# Replacements at a nanobody's interface with a DUF2007 protein

The nanobody covers a surface of mixed strand and helix on its target, a DUF2007 domain-containing protein from Bacteroidota. An N-terminal strand offers backbone hydrogen bonds, while a nearby helix and the C-terminal tail present hydrophobic side chains. All structures and outcomes here are computed, not measured.

Target sequence: MKDWTIVYKASISSRAEIVKGVLKDRDIEAVIVNKKDSTVHISHGQIEVLVPNDHLLKAIKIVKDDITFE

Starting nanobody (VHH, 124 residues): QVQLQESGGGLVQAGGSLKLSCTASGLTFSVLIMGWFRQIARKKREFVASIFLILGPTNYLDSVKGRFIISRDDAKNTLYLQMNSLKPEDTAVYYCAALMGIAPPKDESYYDYWGQGTQVTVSS

Folding the sequences together gives this model.
Amino acid sequence: MKDWTIVYKASISSRAEIVKGVLKDRDIEAVIVNKKDSTVHISHGQIEVLVPNDHLLKAIKIVKDDITFE
Amino acid sequence: QVQLQESGGGLVQAGGSLKLSCTASGLTFSVLIMGWFRQIARKKREFVASIFLILGPTNYLDSVKGRFIISRDDAKNTLYLQMNSLKPEDTAVYYCAALMGIAPPKDESYYDYWGQGTQVTVSS
């Protein structure tokens, strides 16, 4: 089973999709996990972008260098 | 399980110094940011300092910049906060925190793990 690790968190899904797209353009597989989904509307929930463990260091550099925070 | 334990707090006179330590156990490689927050009585918890664990930048609350220095010792899994030129307004409970992934380091809501806090009291 492939191990996955969080590389990025955001409060807005569009930010997470941008990060996923940037990673995909650099040949890094990424998935989005939305922690906001619940029976209660939580105003500050989190959306996570995960990458395979063996791509984590490259993904960190890409996110750190190419993605700005809000 | 990630566990964080602060130490080094205490009573100090204004103008003095303290060095806080945060010993971490169970850290995963997904923890990319660590930071210090403080709780002044009856106030919202306040960001103090953060460090990006992979040779990255540090961030500081403007009022502590130049007086406080965040650092770490990877071999000991320990985060430090050197606090110099302490003022009575620095009196607070100081918390160590860890953040999985990359997120805005000043926003406490992103931090996944927290220590229990250590009291710092600065007398005039």

Numbering runs sequentially along each chain, not by an antibody scheme. In the starting model, the binder's CDR3 pairs with target Val7 and Lys9 and reaches target Gln46 and Phe69. CDR1 and CDR2 meet the target helix bearing Ile60 and Lys64. Each round is compared with the reference, the best design so far, which is initially this starting nanobody.

## Round 1: L32Y, F52Y, I102Y, Y110W

Together, L32Y, F52Y, I102Y and Y110W are predicted to diminish binding sharply. In the reference, binder Leu32, Phe52 and Ile102 gather around target Ile60, and binder Tyr110 lies against target Lys9, Ala10 and Gln46. Every replacement adds bulk, so crowding is plausible, but the variant has no reliable pose and no single change can be blamed.

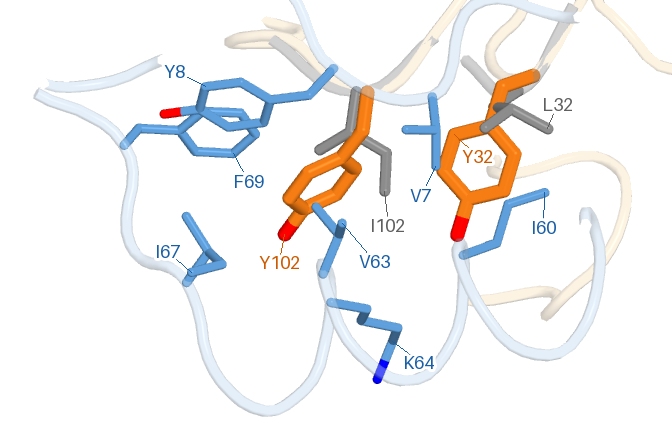
I102Y and L32Y near target Val7, Ile60, Val63 and Phe69, with old side chains gray, new ones orange and target residues blue. In every panel, a dashed line is a polar contact in that particular model; the text goes by what most predictions agree on, which may be fewer bonds.

## Round 2: S30Y, L55V, G101K, Y110T

The variant with S30Y, L55V, G101K and Y110T underperforms heavily in silico. Binder Ser30, Leu55 and Gly101 only graze the target in the reference, the glycine running beside target Ile6, Val7 and Tyr8. Lysine may not fit so close to that strand, and threonine lacks the broad ring of binder Tyr110. With the new placement uncertain, both explanations are guesses.

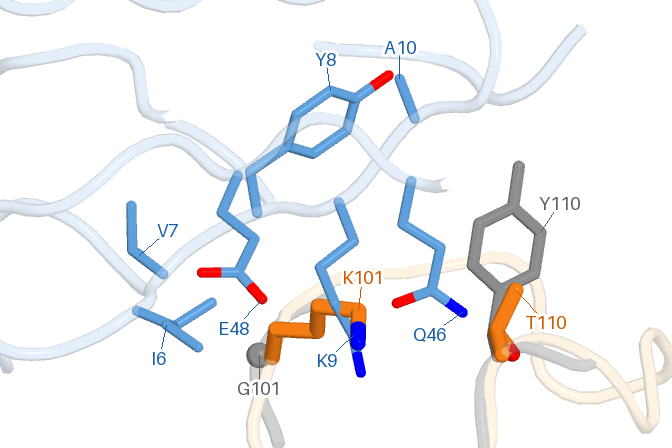
Y110T and G101K, overlaid on the reference pose, beside target Ile6 through Ala10 and Gln46.

## Round 3: F52I

With F52I alone, predicted binding is reduced. Binder Phe52 rests against target Ile60 and Lys64, whereas the isoleucine's contacts cannot be assigned with confidence. Both side chains are hydrophobic, which suggests that the ring's reach or flat shape matters against this helix.

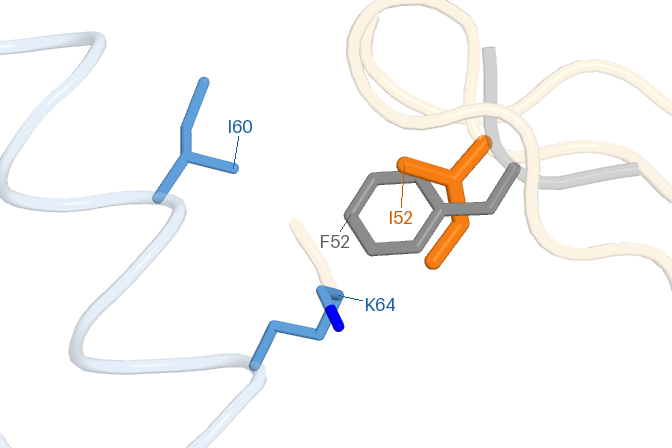
F52I beside target Ile60 and Lys64.

## Round 4: M100E

M100E leaves predicted binding essentially unchanged and is not kept. The binder loses methionine's packing against target Ile6 but retains a backbone hydrogen bond to target Lys9. Elsewhere, binder Ile54 gains a backbone hydrogen bond to target Lys64. Either these changes offset each other or the methionine side chain contributes little.

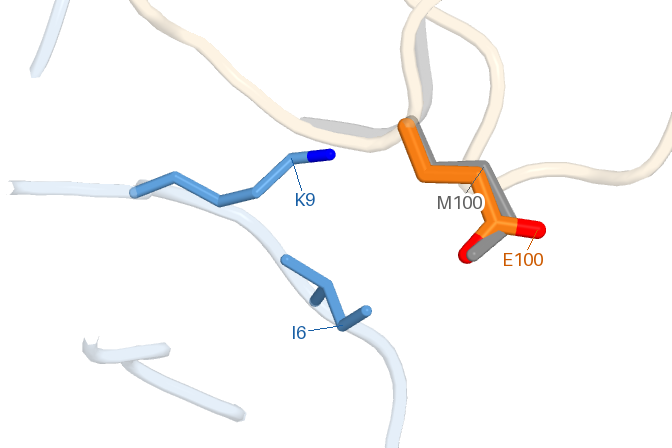
M100E beside target Ile6 and Lys9.

## Round 5: I102Y

On its own, I102Y is predicted to diminish binding greatly. Binder Ile102 pairs backbone to backbone with target Val7 and Lys9, while its side chain nestles among target Ile60, Val63 and Phe69. The variant yields no dependable pose, but a larger, hydroxyl-bearing ring could upset both packing and pairing. This replacement could suffice to explain round 1, without clearing the other three.

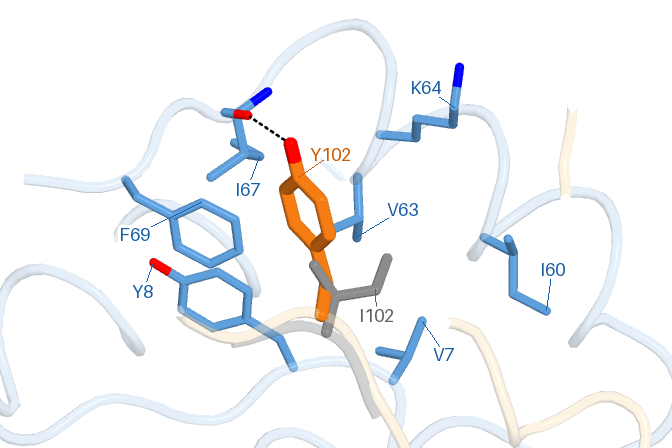
I102Y among target Val7, Tyr8, Ile60, Val63 and Phe69.

## Round 6: Y110D

Predicted binding is greatly reduced by Y110D. Besides covering target Lys9, Ala10 and Gln46, binder Tyr110 hydrogen-bonds to the backbone of target Ser11. Aspartate might seem a good partner for the lysine, yet no trustworthy complex emerges. A short, charged group probably cannot stand in for the ring's packing surface.

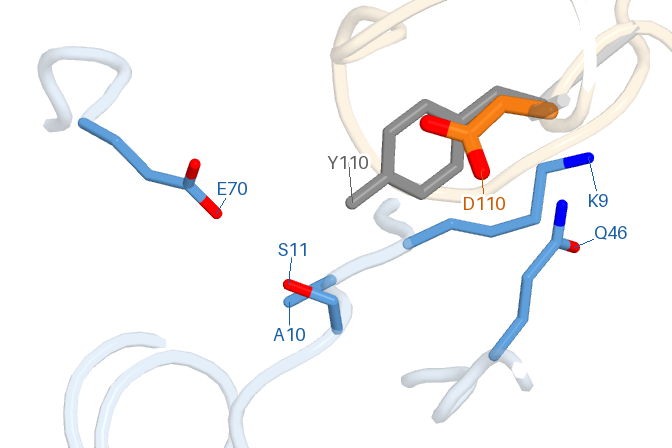
Y110D, overlaid on the reference pose, near target Lys9, Ala10, Ser11 and Gln46.

## Round 7: F29P, S30T, I54L, P57K

Combining F29P, S30T, I54L and P57K gives a design that underperforms in silico. In the reference, binder Phe29, Ser30 and Ile54 make glancing contacts, and binder Pro57 leans on target Lys64. A new proline could distort CDR1, and a lysine could repel target Lys64, but the pose is too uncertain to confirm either.

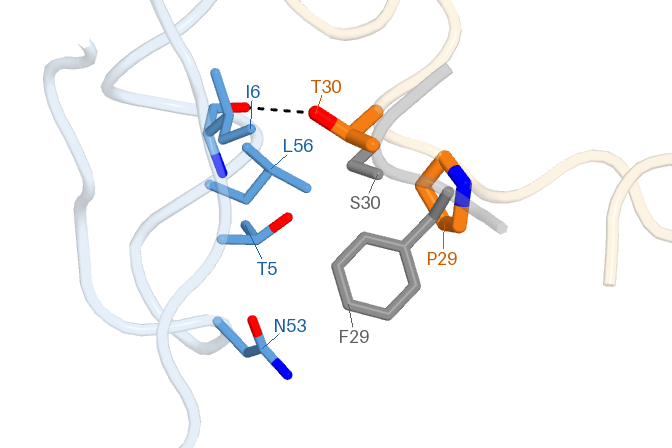
S30T and F29P near target Thr5, Ile6, Asn53 and Leu56.

## Round 8: F52L, P104R, S109F, D112E

F52L, P104R, S109F and D112E are jointly predicted to diminish binding severely. All four alter contact residues: binder Phe52 meets the helix, Pro104 meets target Phe69, Ser109 has a backbone hydrogen bond to target Gln46, and Asp112 forms a salt bridge with target Lys9. Without a credible new pose, the damaging change remains unidentified.

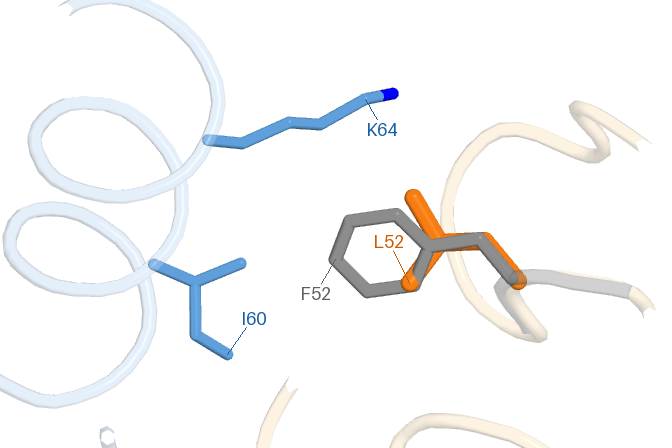
F52L, overlaid on the reference pose, beside target Ile60 and Lys64.

## Round 9: F29P, I54A, G101H, D112P

With F29P, I54A, G101H and D112P, predicted binding is strongly reduced. Proline cannot reproduce binder Asp112's salt bridge to target Lys9, and histidine adds bulk beside the target strand. Alanine shortens a side chain that brushes target Leu57 and Ile60. Any of the four could contribute, and the variant's position is unresolved.

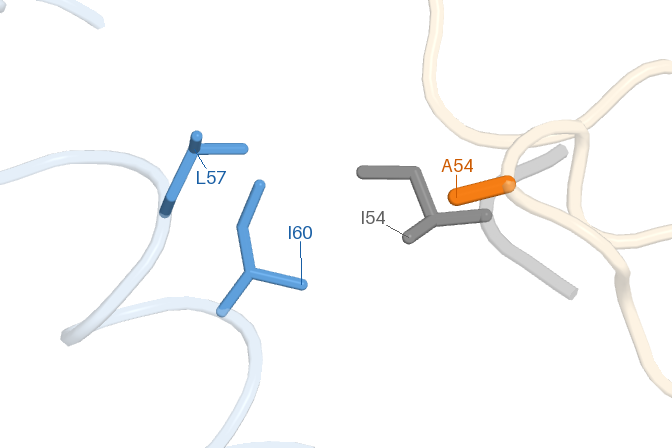
I54A, overlaid on the reference pose, near target Leu57 and Ile60.

## Round 10: A103V

A103V underperforms in silico by a wide margin. Binder Ala103 only skims target Lys9 and Phe69, and the valine variant cannot be placed reliably, so contacts do not explain the size of the loss. Perhaps a branched side chain disturbs the loop next to binder Ile102.

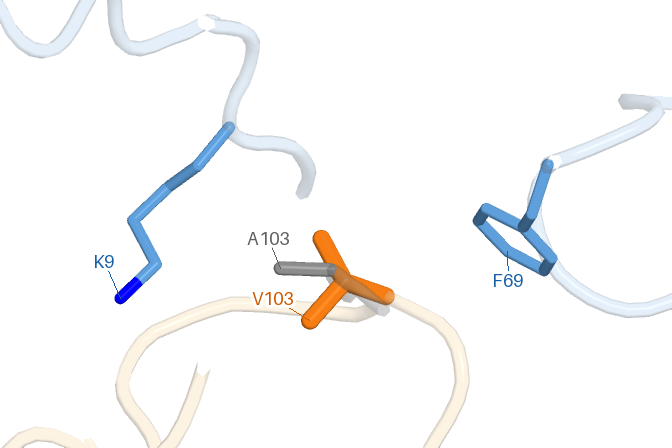
A103V near target Lys9 and Phe69.

## Round 11: F29T

F29T is predicted to diminish binding. Binder Phe29 lightly contacts target Thr5, Asn53 and Leu56. Threonine instead hydrogen-bonds to target Thr5, and binder Ser30 gains a hydrogen bond to the backbone of target Ile6. Polar groups must shed water to make such bonds, so the gain may not repay the loss of the ring.

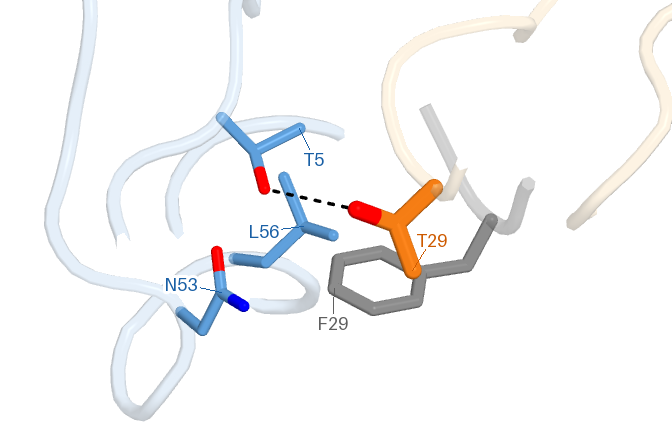
F29T near target Thr5, Asn53 and Leu56.

## Round 12: Y110F

Y110F is predicted to boost binding, and this variant becomes the reference. Removing the hydroxyl costs the hydrogen bond to target Ser11, but the ring now packs against that residue as well as target Lys9, Ala10 and Gln46. The backbone hydrogen bond to target Lys9 persists. Binder Ala103 also settles against that lysine, and binder Ile54 gains a backbone hydrogen bond to target Lys64. Read alongside Y110D, this suggests that the ring is the useful part of the tyrosine.

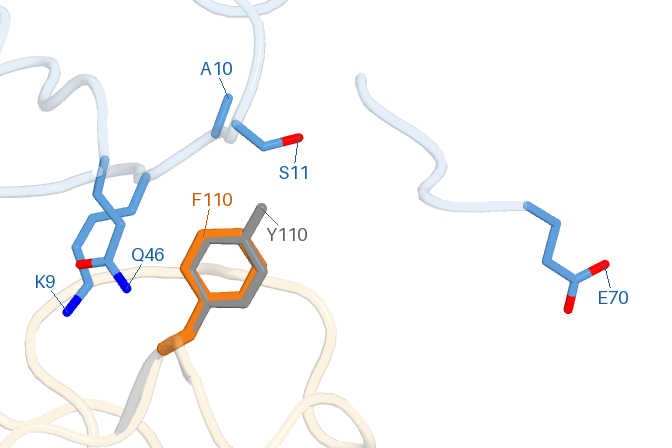
Y110F beside target Lys9, Ala10, Ser11 and Gln46.

## Round 13: M100E

Added to the Y110F reference, M100E makes no clear difference to predicted binding and is set aside. Methionine and glutamate both make the backbone hydrogen bond to target Lys9. Binder Ile54 loses its bond to target Lys64, the reverse of round 4, so that bond probably counts for little.

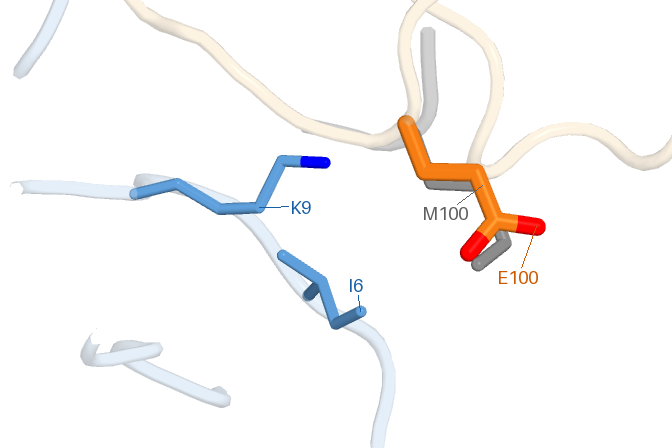
M100E with target Ile6 and Lys9.

## Round 14: S30V, G101L, A103Y, F110M

The set S30V, G101L, A103Y and F110M greatly underperforms the reference in silico. It puts large side chains on both sides of binder Ile102, including where Ala103 fits against target Lys9, and trades the Phe110 ring for a flexible chain. No convincing pose results. Crowding would agree with round 10, though the effects cannot be separated.

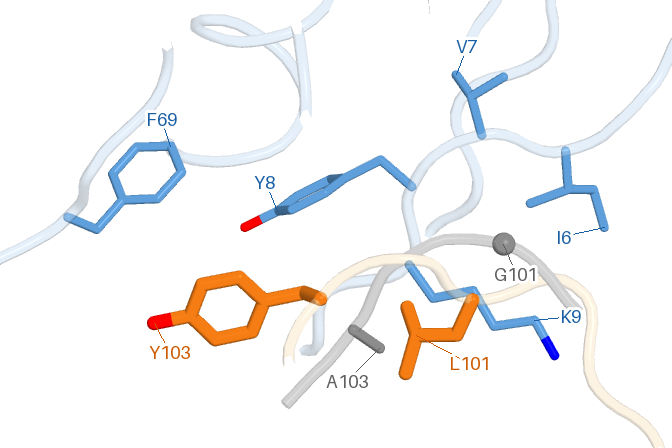
A103Y and G101L near target Ile6 through Lys9 and Phe69.

## Round 15: P104D

Predicted binding is improved by P104D, which joins Y110F in the reference. Binder Pro104 sits against target Phe69, while the aspartate hardly reaches it, so the contacts do not account for the gain. Releasing proline's backbone constraint may help CDR3 settle, or the negative charge may be favorable here.

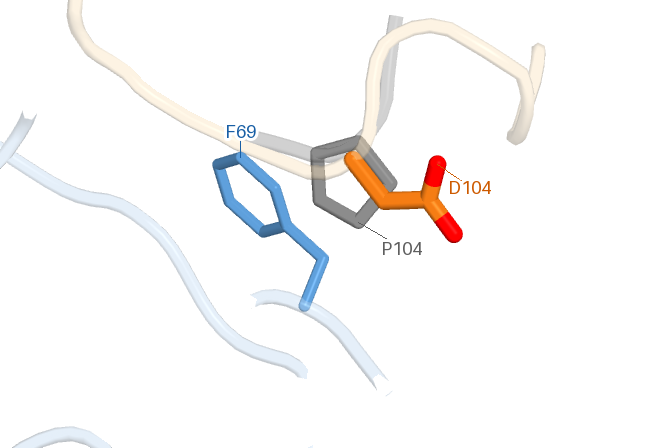
P104D beside target Phe69.

## Round 16: L32N, F52I, L55I, S109R

L32N, F52I, L55I and S109R leave predicted binding much reduced. Binder Asn32 still meets target Ile60, and binder Ile52 still meets target Lys64. Binder position 55 trades a backbone hydrogen bond to that lysine for packing. Where serine had only a slight contact, binder Arg109 makes a backbone hydrogen bond to target Gln46 and also reaches target His44.

Meanwhile, binder Phe29 and Phe110 lose their packing against target Thr5 and Ser11, respectively. F52I is already unfavorable alone, and a polar asparagine against a hydrophobic patch may add to the cost.

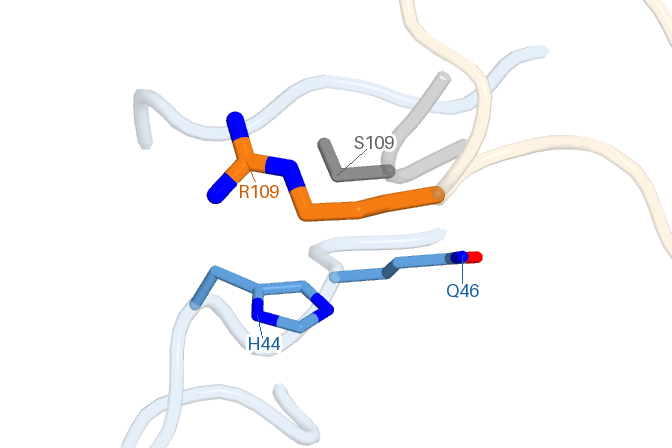
S109R near target His44 and Gln46.

## Round 17: M100E

With M100E on the reference carrying Y110F and P104D, predicted binding is about level, and the reference stands. The backbone hydrogen bond to target Lys9 survives, and binder Leu55 gains packing against target Lys64. Binder position 100 appears to work mainly through its backbone.

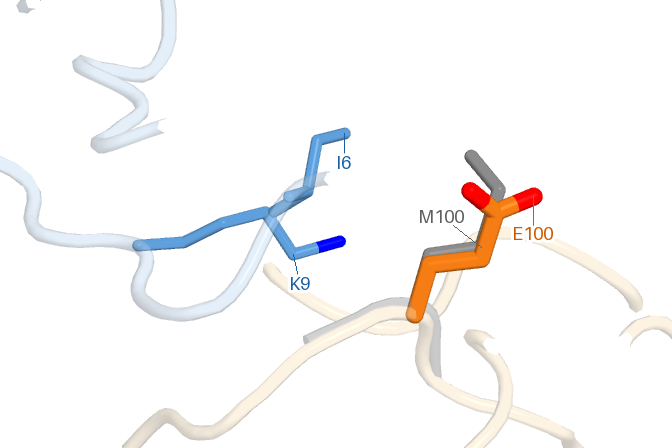
M100E near target Ile6 and Lys9.

## Round 18: T28P, P57S, M100E, K106A

The design with T28P, P57S, M100E and K106A outperforms the reference in silico, and all four are kept. Binder Ser57 hydrogen-bonds to target Lys64, which the proline only grazes in the preceding model. Binder Glu100 keeps the backbone bond to target Lys9, while binder Phe29 loses packing against target Asn53. Binder positions 28 and 106 have no lasting target contact before or after. The serine's bond is a plausible contributor, but loop shape or the more negative overall charge could also matter.

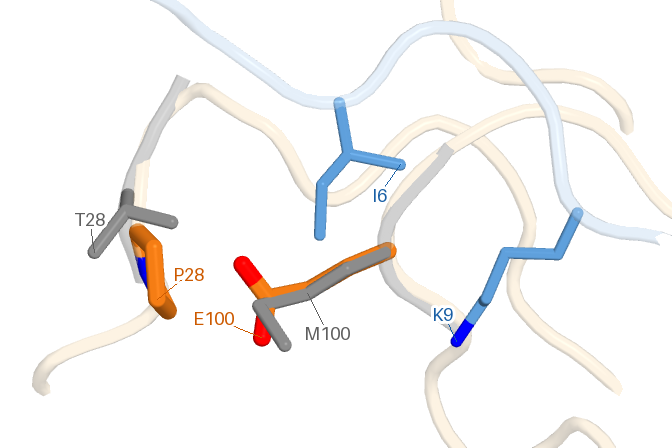
M100E and T28P, with target Ile6 and Lys9.

## The resulting design

The best design carries T28P, P57S, M100E, P104D, K106A and Y110F. It far outperforms the starting nanobody in silico, and its interface is predicted with moderate confidence.

Final sequence: QVQLQESGGGLVQAGGSLKLSCTASGLPFSVLIMGWFRQIARKKREFVASIFLILGSTNYLDSVKGRFIISRDDAKNTLYLQMNSLKPEDTAVYYCAALEGIADPADESFYDYWGQGTQVTVSS

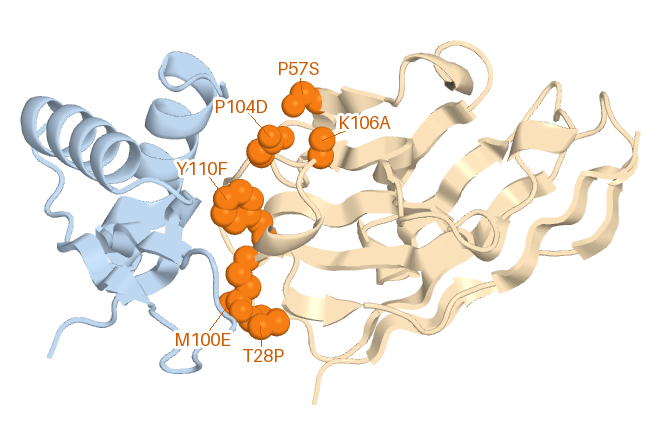
The whole final complex, with the target pale blue, the binder pale orange and side chains that differ from the start as orange spheres.

## What this target wants from a binder

The predictions favor a CDR3 that pairs with the target strand at Val7 and Lys9. At its center, binder Ile102 sets an aliphatic side chain against target Tyr8, Ile60, Val63 and Phe69. Its neighbors seem best kept small, with direct evidence for Ala103 and only combined replacements for Gly101. At binder position 110, phenylalanine is preferred to tyrosine for covering target Lys9 through Ser11 and Gln46. Binder Asp112 retains its salt bridge to target Lys9, though it is never tested alone.

Along the helices, the favored design keeps binder Phe29 against target Leu56, and binder Leu32 and Phe52 against target Ile60. Polar side chains fit elsewhere on the binder: Ser57 bonds to target Lys64, position 100 accepts methionine or glutamate, and Asp104 joins Pro105 against target Phe69 in the final model.

The predictions argue against tyrosine at binder position 102, extra bulk at 103, and removing the rings at 29, 52 or 110. Well-fitted hydrophobic surfaces appear to matter most here, and added hydrogen bonds do not guarantee better predicted binding.